# Reading an antibody interface with the G2P C-terminal domain protein

The target is a replication-associated protein G2P C-terminal domain-containing protein from Pseudomonadaceae, possibly a single domain of it: MTCRELIETLLSRQIVSSQLSAYSTAIYYQLWREGCVFDSSDRSVQTHRARLRKLGFDIVKPYVAE

The starting binder is an antibody Fv: VH: QVQLQQSGPRLVRPSQTLSLTCAISGDSVDNQYSLWSWIRQSPSRGLEWLGRTYFFLGWNNDYAVSVKSRITVNPDTSRNQFTLQLNSVTPEDTALYYCARSLILHSELDIWGQGTLVTVSS VL: QSALTQPASVSGSPGQSITISCTGTSSDIGGGYDVSWYQQHPDKAPKVLLYEDSKRASGVSSRFSGSKSGNTASLTISGLQAEDQADYHCSSLGTNDAYVFGGGTKLTVL

The two are predicted to dock like this:
């Protein structure tokens, strides 16, 4: 899923209410795909995790390319 | 070190357009992770966020509902600055105006300019 | 208009602790949006003290702490010092990631 597709999906499914929130979550998604490891106890990480889990992604688990 | 330098004091007549400039050093106005805001402060209303510009997948603007019909915030990449335009000013727009930065993954305004006093009177 | 309610003033003696409240609604603080706190000395720009409700900005003393519960955020200053005399502002994000500010609190150190 591309960043643009992710942003559009977050907005259209009303997972976020603003473009800025969609962009912030898309940055976490891209960093996760690049191999970044997130602190699951961080509140900001939990916020973006919750949004991305609605799309089937869990950023506190290692990214596995298919 | 990021610094924001604002234009000097302004005296503006009612119904005219207020224009202010904020120059950036140590960062770029088109840095995709930086958001560039205008905030004003008056004794009667305290601090009031007006709007922002930022570059992420193109240029974006967000404006406070209270001013969105009159406000424009524009970047200028060649001068590494951003501007506030506020149309149709009234004496209620008299305030100390600040520019400020926030980072896209953060909510706090972490770098502030020194402020510009704006007086709207006839 | 201010969307967040702060006391207009608070006071304390050196060495004491004081707490400044910041109360919003379900559209901002109560909706789980981040709260930030700013210190402003006379004739100076605001300076961030806390972000994400309780995280200290770089260089900010551990005497400053924050919390949030329901619609209310709190800034606590322990070991009050004369230089803490300033105005204190809270802010929250709201819907559409717009900022809302409190009316400000003047802290007097006696």
């Amino acid at each position: 899923m591309t960043c643009r597709e992710l942003i559009e999906t977050l907005l259209s499914r009303q997972i976020v209410s603003s473009q800025l929130s969609a962009y912030s979550t898309a940055i976490y998604y891209q960093l996760w795909r690049e191999g970044c490891v997130f602190d699951s106890s961080d509140r900001s990480v939990q916020t973006h995790r919750a949004r991305l889990r609605k799309l089937g992604f869990d950023i506190v688990k290692p990214y596995v390319a298919e | 070190q990021v610094q924001l330098q604002q234009s000097g004091p302004r005296l503006v007549r009612p119904s005219q357009t207020l224009s202010l400039t904020c120059a950036i050093s140590g960062d770029s106005v088109d840095n995709q992770y930086s958001l560039w805001s205008w905030i004003r402060q008056s004794p009667s209303r305290g601090l009031e966020w007006l709007g922002r510009t930022y570059f992420f997948l193109g240029w974006n603007n967000d404006y406070a509902v209270s001013v969105k019909s009159r406000i424009t915030v524009n970047p200028d990449t060649s001068r590494n600055q951003f501007t506030l335009q506020l149309n149709s000013v009234t004496p209620e727009d008299t305030a100390l105006y600040y520019c400020a930065r926030s980072l896209i993954l953060h909510s706090e305004l972490d770098i502030w300019g020194q402020g510009t006093l704006v007086t709207v009177s006839s | 208009q201010s969307a967040l309610t702060q006391p207009a003033s608070v006071s304390g003696s050196p060495g004491q602790s004081i707490t400044i409240s910041c109360t919003g609604t379900s559209s901002d603080i109560g909706g789980g949006y981040d709260v930030s706190w700013y210190q402003q000395h006379p004739d100076k720009a605001p300076k961030v003290l806390l972000y994400e409700d309780s995280k200290r900005a770089s260089g900010v003393s551990s005497r400053f702490s924050g919390s949030k519960s329901g619609n209310t955020a709190s800034l606590t200053i322990s070991g009050l010092q004369a230089e803490d005399q300033a105005d204190y502002h809270c802010s929250s994000l709201g819907t559409n990631d717009a900022y809302v500010f409190g009316g400000g609190t003047k802290l007097t150190v006696l």

Binder residues are marked HC (heavy chain) or LC (light chain), and unmarked residues belong to the target. Numbering runs sequentially along each chain and follows no antibody scheme.

The site is mostly helical. The heavy chain loops rest on Leu20, Tyr23, Ser24, Ile27 and Tyr28, while the light chain makes polar contacts with Ser18, Ser21, Asp42, Arg43 and Ser44. Every structure and every effect on binding here is a computational prediction, not a measurement.

## 1. HC S107L and LC G32D

HC Ser107 in CDR-H3 has no stable contact, and LC Gly32 in CDR-L1 grazes Arg43. Are HC S107L and LC G32D together a good or bad idea?

Result: A good idea; predicted affinity rises, and this candidate becomes the parent sequence, on which further replacements are made. HC Leu107 lies against Leu20, LC Asp32 forms a salt bridge with Arg51, and nearby hydrogen bonds rearrange. Either nonpolar burial or charge pairing could be responsible.

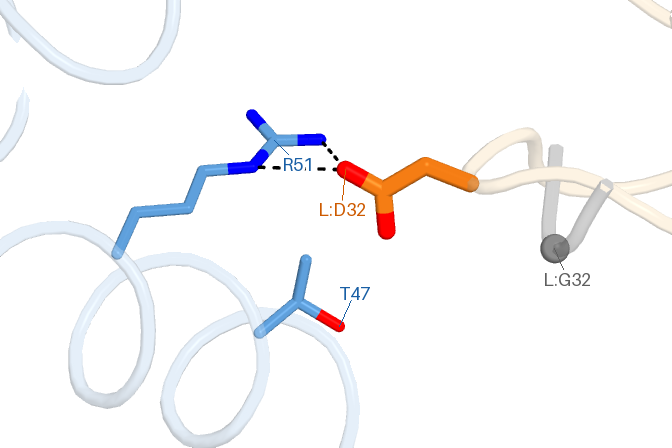
LC G32D near Thr47 and Arg51, with the old binder overlaid on the new pose, the old residue gray, the new orange and the target blue. The close-ups each come from a single predicted structure, whose polar contacts are dashed; the description keeps to bonds found in a majority of the models.

## 2. HC F56Y

HC Phe56 in CDR-H2 rests on Tyr23 and Ile27. Does HC F56Y improve, impair or maintain binding?

Result: It likely maintains predicted binding, and the parent sequence stays. Tyrosine touches the same residues, so its hydroxyl seems to add little here.

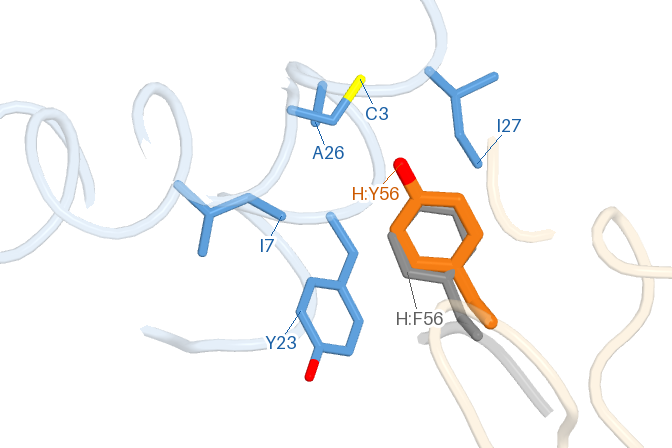
HC F56Y with Cys3, Ile7, Tyr23, Ala26 and Ile27.

## 3. HC F56R

HC F56R exchanges the ring on Tyr23 and Ile27 for arginine. What should we expect relative to the parent sequence?

Result: Predicted binding is greatly impaired. No reliable pose emerges, so there are no contacts to read, but a flexible, charged side chain plausibly suits this nonpolar patch poorly.

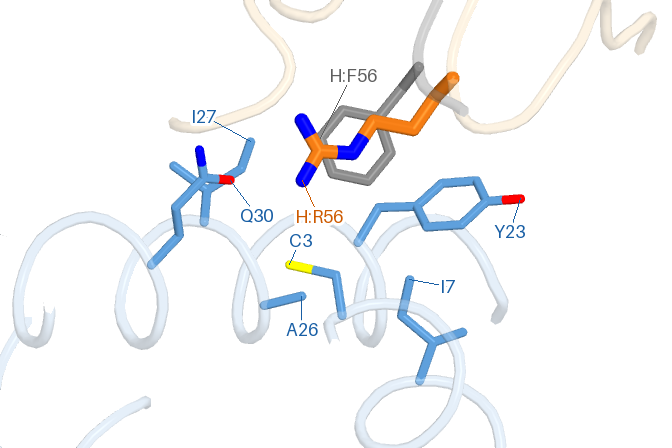
HC F56R with Ile7, Tyr23, Ile27 and Gln30.

## 4. HC G58E

HC Gly58 in CDR-H2 makes no lasting contact. Does HC G58E make this a weaker binder?

Result: Not weaker, just about equivalent in the prediction, and it is not kept. HC Glu58 forms a salt bridge with Arg4, while light chain hydrogen bonds to Ser17 and Gln19 disappear. These may cancel, or the bridge may scarcely repay the cost of shedding water.

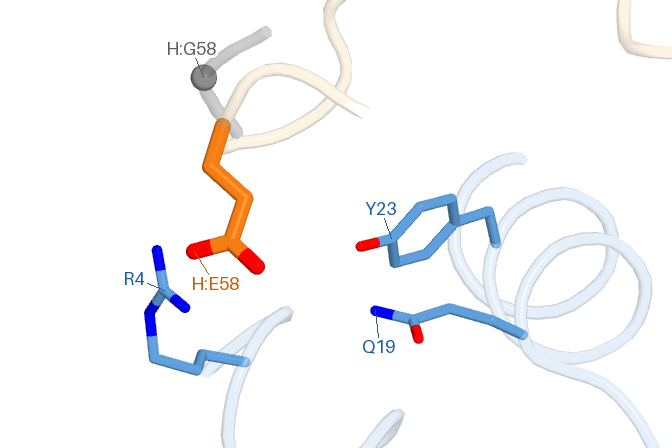
HC G58E with Arg4, Gln19 and Tyr23.

## 5. LC D32W and LC D97V

LC Asp32 pairs with Arg51. LC Asp97 in CDR-L3 touches Leu20 and hydrogen-bonds to Ser18 and the backbone of Gln19 and Leu20. Is LC D32W with LC D97V enhancing, neutral or detrimental?

Result: Neutral for computed affinity, so both aspartates stay. LC Trp32 finds no stable partner, and LC Val97 keeps only Leu20. New packing elsewhere, including HC Phe56 against Ile7 and Ala26, may offset the lost polar contacts.

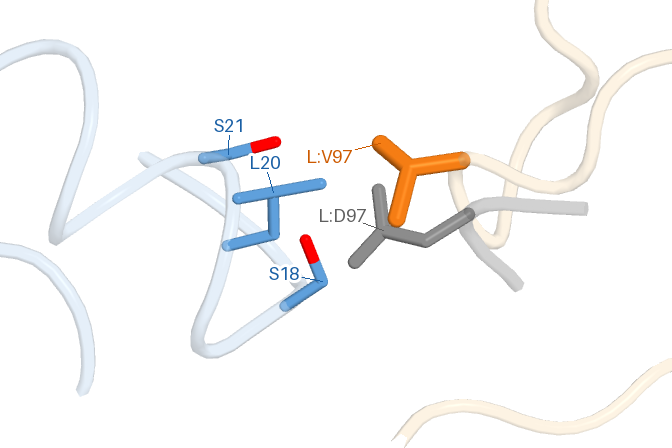
LC D97V with Ser18, Leu20 and Ser21, the old binder overlaid on the new pose.

## 6. HC F56V

HC F56V puts a small, branched side chain where phenylalanine meets Tyr23 and Ile27. Might this candidate bind more poorly?

Result: Yes, poorer binding is expected. HC Val56 keeps Tyr23 but loses Ile27, suggesting that a nonpolar side chain here also needs reach.

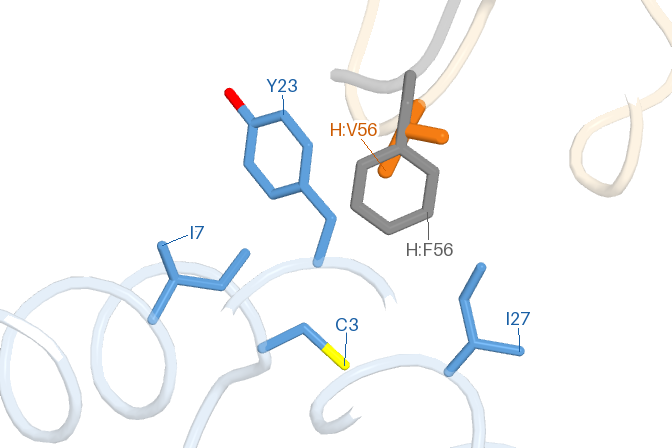
HC F56V with Cys3, Ile7, Tyr23 and Ile27.

## 7. HC L35N and LC Y33N

HC Leu35 in CDR-H1 sits against Leu20, and LC Tyr33 in CDR-L1 hydrogen-bonds to Ser17. Is HC L35N with LC Y33N a good or bad idea?

Result: A bad idea; modelled binding drops. HC Asn35 only brushes Leu20 and Tyr23, and LC Asn33 gives up Ser17 for a faint contact with Arg43. Lost packing, the lost hydrogen bond or both could explain it.

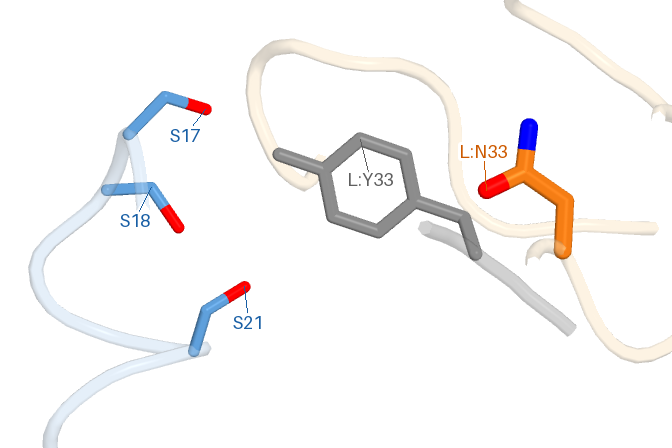
LC Y33N with Ser17, Ser18 and Ser21.

## 8. HC Y33T and HC I104V

HC Tyr33 in CDR-H1 touches Ile27, and HC Ile104 in CDR-H3 touches Leu20 and Ile27. Do HC Y33T and HC I104V together improve, impair or maintain binding?

Result: They are predicted to impair it severely. HC Thr33 merely grazes Tyr23, while HC Val104 meets Tyr23 and makes a backbone hydrogen bond to Ser24. Both smaller residues leave Ile27, a likely cause, though their effects cannot be separated.

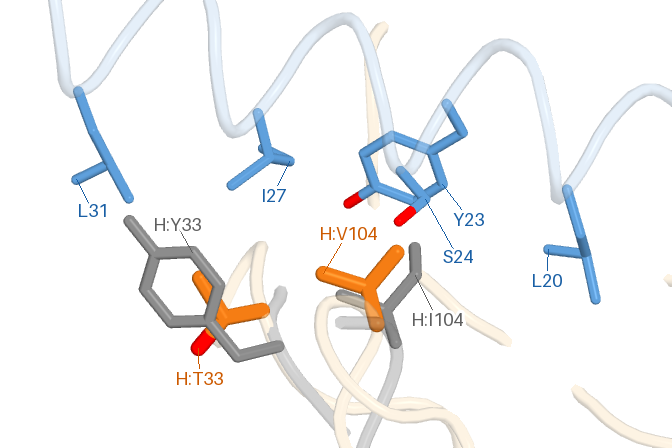
HC I104V and HC Y33T with Leu20, Tyr23, Ser24, Ile27 and Leu31.

## 9. HC N60S

HC Asn60 in CDR-H2 hydrogen-bonds to Tyr23. How should HC N60S compare with the parent sequence?

Result: Predicted binding improves, and the replacement is carried forward. HC Ser60 loses that bond and only skims Gln19. However, HC Gln32 gains a backbone hydrogen bond to Tyr23 and contact with Ile27, and HC Leu35 shifts from Leu20 to Tyr23. The shorter side chain may let the heavy chain settle more favorably, despite some lost CDR-H3 packing.

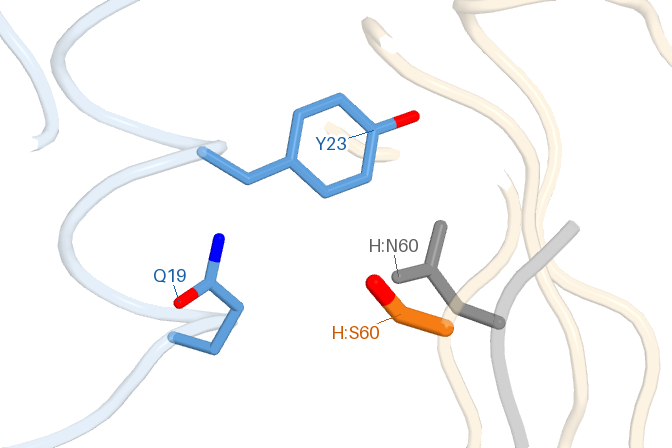
HC N60S with Gln19 and Tyr23.

## 10. HC L107R

HC Leu107 now touches Leu20 only lightly. Does HC L107R weaken the binder?

Result: Yes, it is predicted to be weaker. HC Arg107 hydrogen-bonds to Ser24, but the contacts just gained by HC Gln32 and HC Leu35 vanish. A hydrogen bond may not compensate for that shift or for placing charge near Leu20.

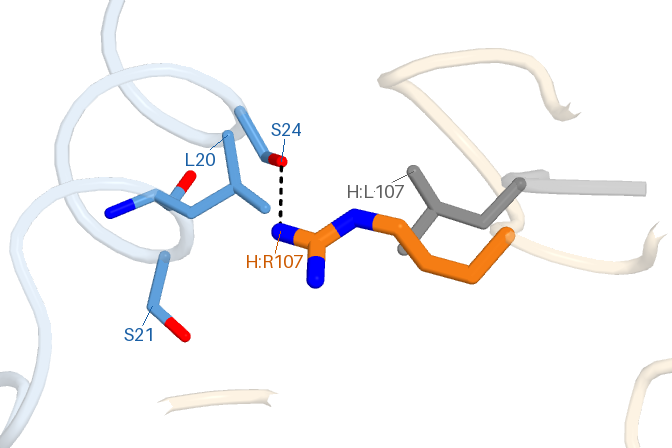
HC L107R with Leu20, Ser21 and Ser24.

## 11. HC H106L

HC His106 in CDR-H3 has glancing contacts with Tyr28, Asp42 and Ser44. Is HC H106L enhancing, neutral or detrimental?

Result: Strongly detrimental to computed affinity. HC Leu106 has no stable contact, HC Gln32 loses Tyr23 and Ile27, and HC Leu35 loses Tyr23. Histidine may suit this polar edge or help shape the loop, since its faint contacts alone do not explain so large a loss.

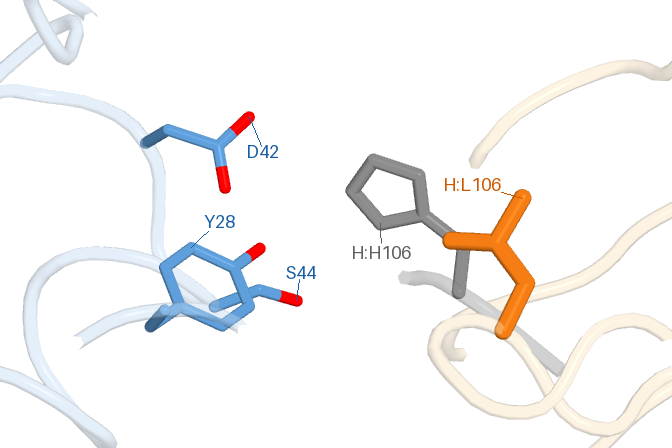
HC H106L with Tyr28, Asp42 and Ser44.

## 12. HC I104V and HC H106F

HC Ile104 now rests on Tyr23, Ser24 and Ile27, while HC His106 skims Tyr28, Asp42 and Ser44. Might HC I104V with HC H106F bind more poorly?

Result: Yes, poorer binding is expected. HC Val104 keeps the same partners and HC Phe106 presses against Asp42 and Ser44, so the contacts give no clear explanation. A looser valine fit or a nonpolar ring beside a carboxylate could contribute.

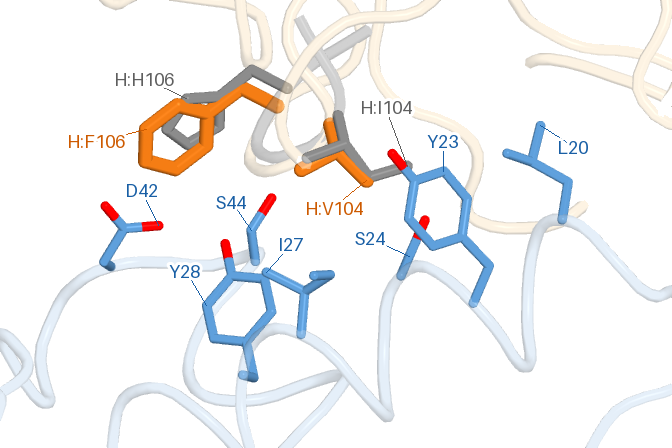
HC I104V and HC H106F with Tyr23, Ser24, Ile27, Tyr28, Asp42 and Ser44.

## 13. HC F56Y

In the current parent sequence, HC Phe56 contacts Cys3, Ile7, Tyr23, Ala26 and Ile27. Is HC F56Y a good or bad idea here?

Result: A good idea; predicted affinity rises, and this candidate becomes the parent sequence. HC Tyr56 keeps all those partners except Cys3 and hydrogen-bonds to Gln30. The same replacement is neutral in candidate 2, so HC N60S probably positions the ring where its hydroxyl can be used.

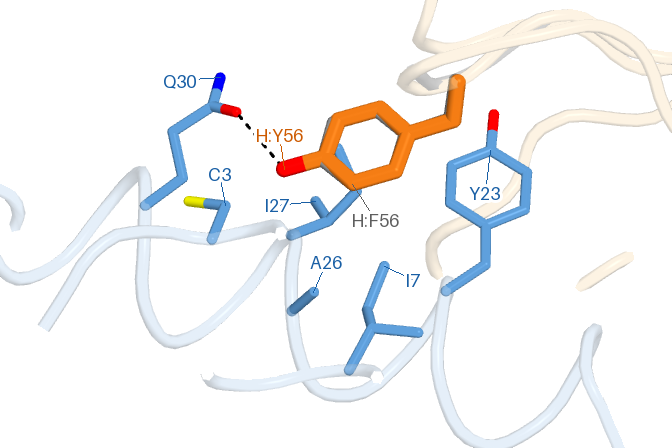
HC F56Y with Cys3, Ile7, Tyr23, Ala26, Ile27 and Gln30.

## 14. LC L93D

LC Leu93 in CDR-L3 just reaches Leu20. Does LC L93D improve, impair or maintain binding?

Result: It is expected to impair binding greatly. LC Asp93 finds no steady partner, and the heavy chain loses contacts with Tyr23 and Ile7. A charge near nonpolar Leu20 may unsettle the wider interface.

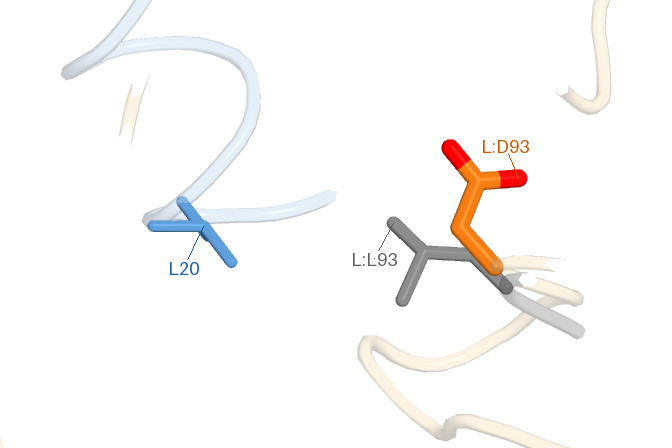
LC L93D with Leu20.

## 15. HC I104L

HC Ile104 lies against Tyr23, Ser24 and Ile27. How should its isomer, in HC I104L, fare relative to the parent sequence?

Result: Predicted binding is impaired. HC Leu104 keeps Tyr23 and Ile27 and makes a backbone hydrogen bond to Ser24, but HC Gln32 and HC Leu35 lose Tyr23, and HC Tyr56 loses Ile7. Moving the branch point seems to change how neighboring loops sit.

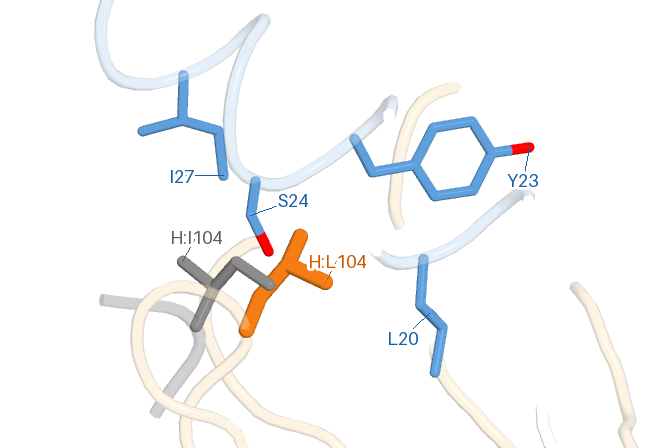
HC I104L with Leu20, Tyr23, Ser24 and Ile27.

## 16. HC Y56R

HC Tyr56 touches Ile7, Tyr23, Ala26 and Ile27 and hydrogen-bonds to Gln30. Does HC Y56R make a weaker binder?

Result: Yes, a far weaker one is predicted. As in candidate 3, the pose is too uncertain to interpret. Arginine can donate hydrogen bonds, but burying its charge here is probably costly.

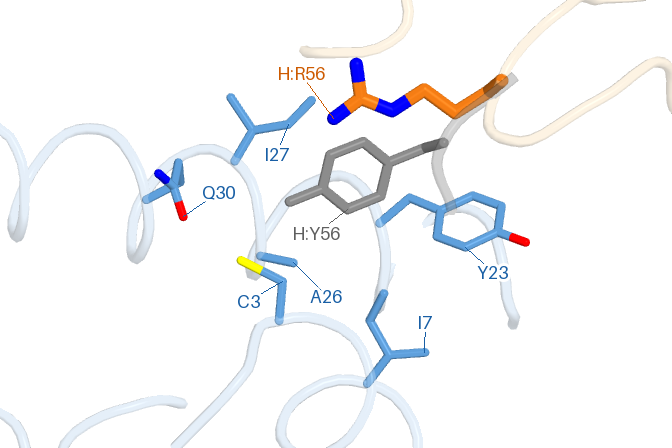
HC Y56R with Ile7, Tyr23, Ala26, Ile27 and Gln30.

## 17. HC Y56M

HC Y56M puts a flexible, nonpolar chain where tyrosine meets Ile7, Tyr23, Ala26, Ile27 and Gln30. Is that enhancing, neutral or detrimental?

Result: Strongly detrimental to modelled affinity. HC Met56 retains only Tyr23, which HC Leu35 loses. The patch appears to need the broad, rigid face of a ring.

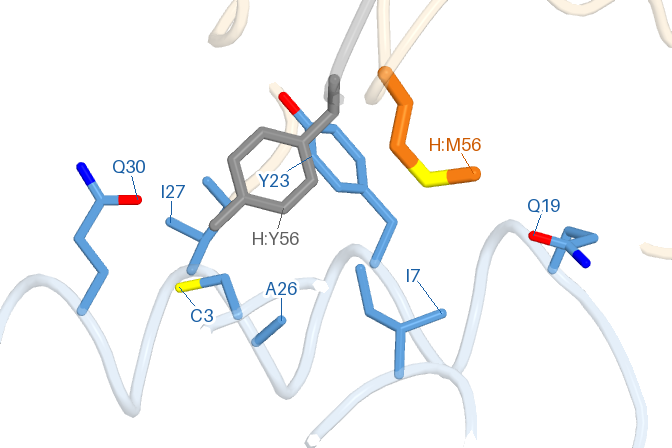
HC Y56M with Ile7, Gln19, Tyr23, Ile27 and Gln30.

## 18. HC Y33H and HC L35M

HC Tyr33 rests on Ile27 and hydrogen-bonds to Gln30, while HC Leu35 touches Tyr23. Might HC Y33H with HC L35M bind more poorly?

Result: Yes, much poorer binding is expected. HC His33 hardly reaches Ile27 and loses Gln30, HC Met35 moves to Leu20, and HC Tyr56 loses Ile7 and Ala26. Either replacement may disturb the fit around Tyr23 and Ile27 more than new contacts elsewhere can repay.

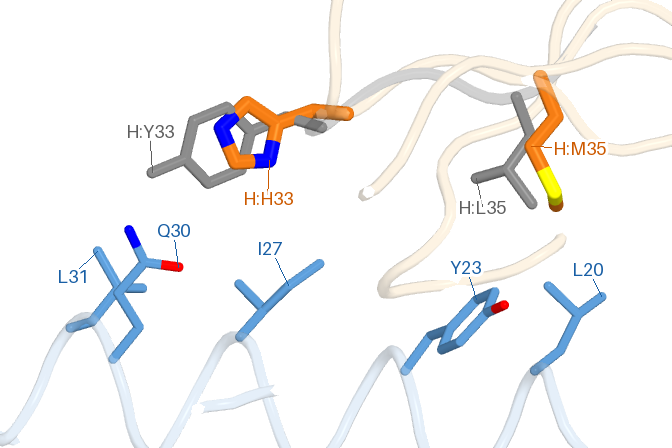
HC Y33H and HC L35M with Leu20, Tyr23, Ile27, Gln30 and Leu31.

## What this target wants

The best design is candidate 13: VH: QVQLQQSGPRLVRPSQTLSLTCAISGDSVDNQYSLWSWIRQSPSRGLEWLGRTYFYLGWSNDYAVSVKSRITVNPDTSRNQFTLQLNSVTPEDTALYYCARSLILHLELDIWGQGTLVTVSS VL: QSALTQPASVSGSPGQSITISCTGTSSDIGGDYDVSWYQQHPDKAPKVLLYEDSKRASGVSSRFSGSKSGNTASLTISGLQAEDQADYHCSSLGTNDAYVFGGGTKLTVL

It carries HC F56Y, HC N60S, HC S107L and LC G32D. Its interface is confidently modelled, and its predicted binding is far better than that of the starting design.

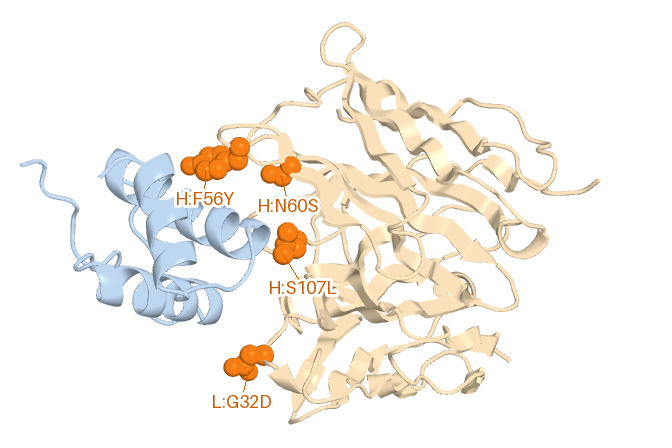
The whole final complex, with the target pale blue, the binder pale orange and the side chains changed from the start as orange spheres.

The predictions favor close nonpolar packing along Leu20, Tyr23 and Ile27. HC position 56 needs an aromatic ring, preferably tyrosine reaching Gln30 when HC position 60 is serine. Isoleucine is preferred over leucine at HC position 104. HC Tyr33, HC Leu35 and HC Leu107 also cover this face, although most of the evidence for them comes from paired replacements.

At the polar edge, the favored design pairs LC Asp34 and LC Asp53 with Arg43, and LC Lys55 with Asp42, though no candidate tests these pairs. LC Asp32 ends with a backbone hydrogen bond to Arg43, so its earlier salt bridge to Arg51 may be dispensable.

The predictions disfavor arginine at HC positions 56 and 107, aspartate at LC position 93, and valine or methionine in place of the HC position 56 ring. They also favor keeping HC His106, which, like LC Leu93, makes only slight contact yet is costly to replace in the candidates tried.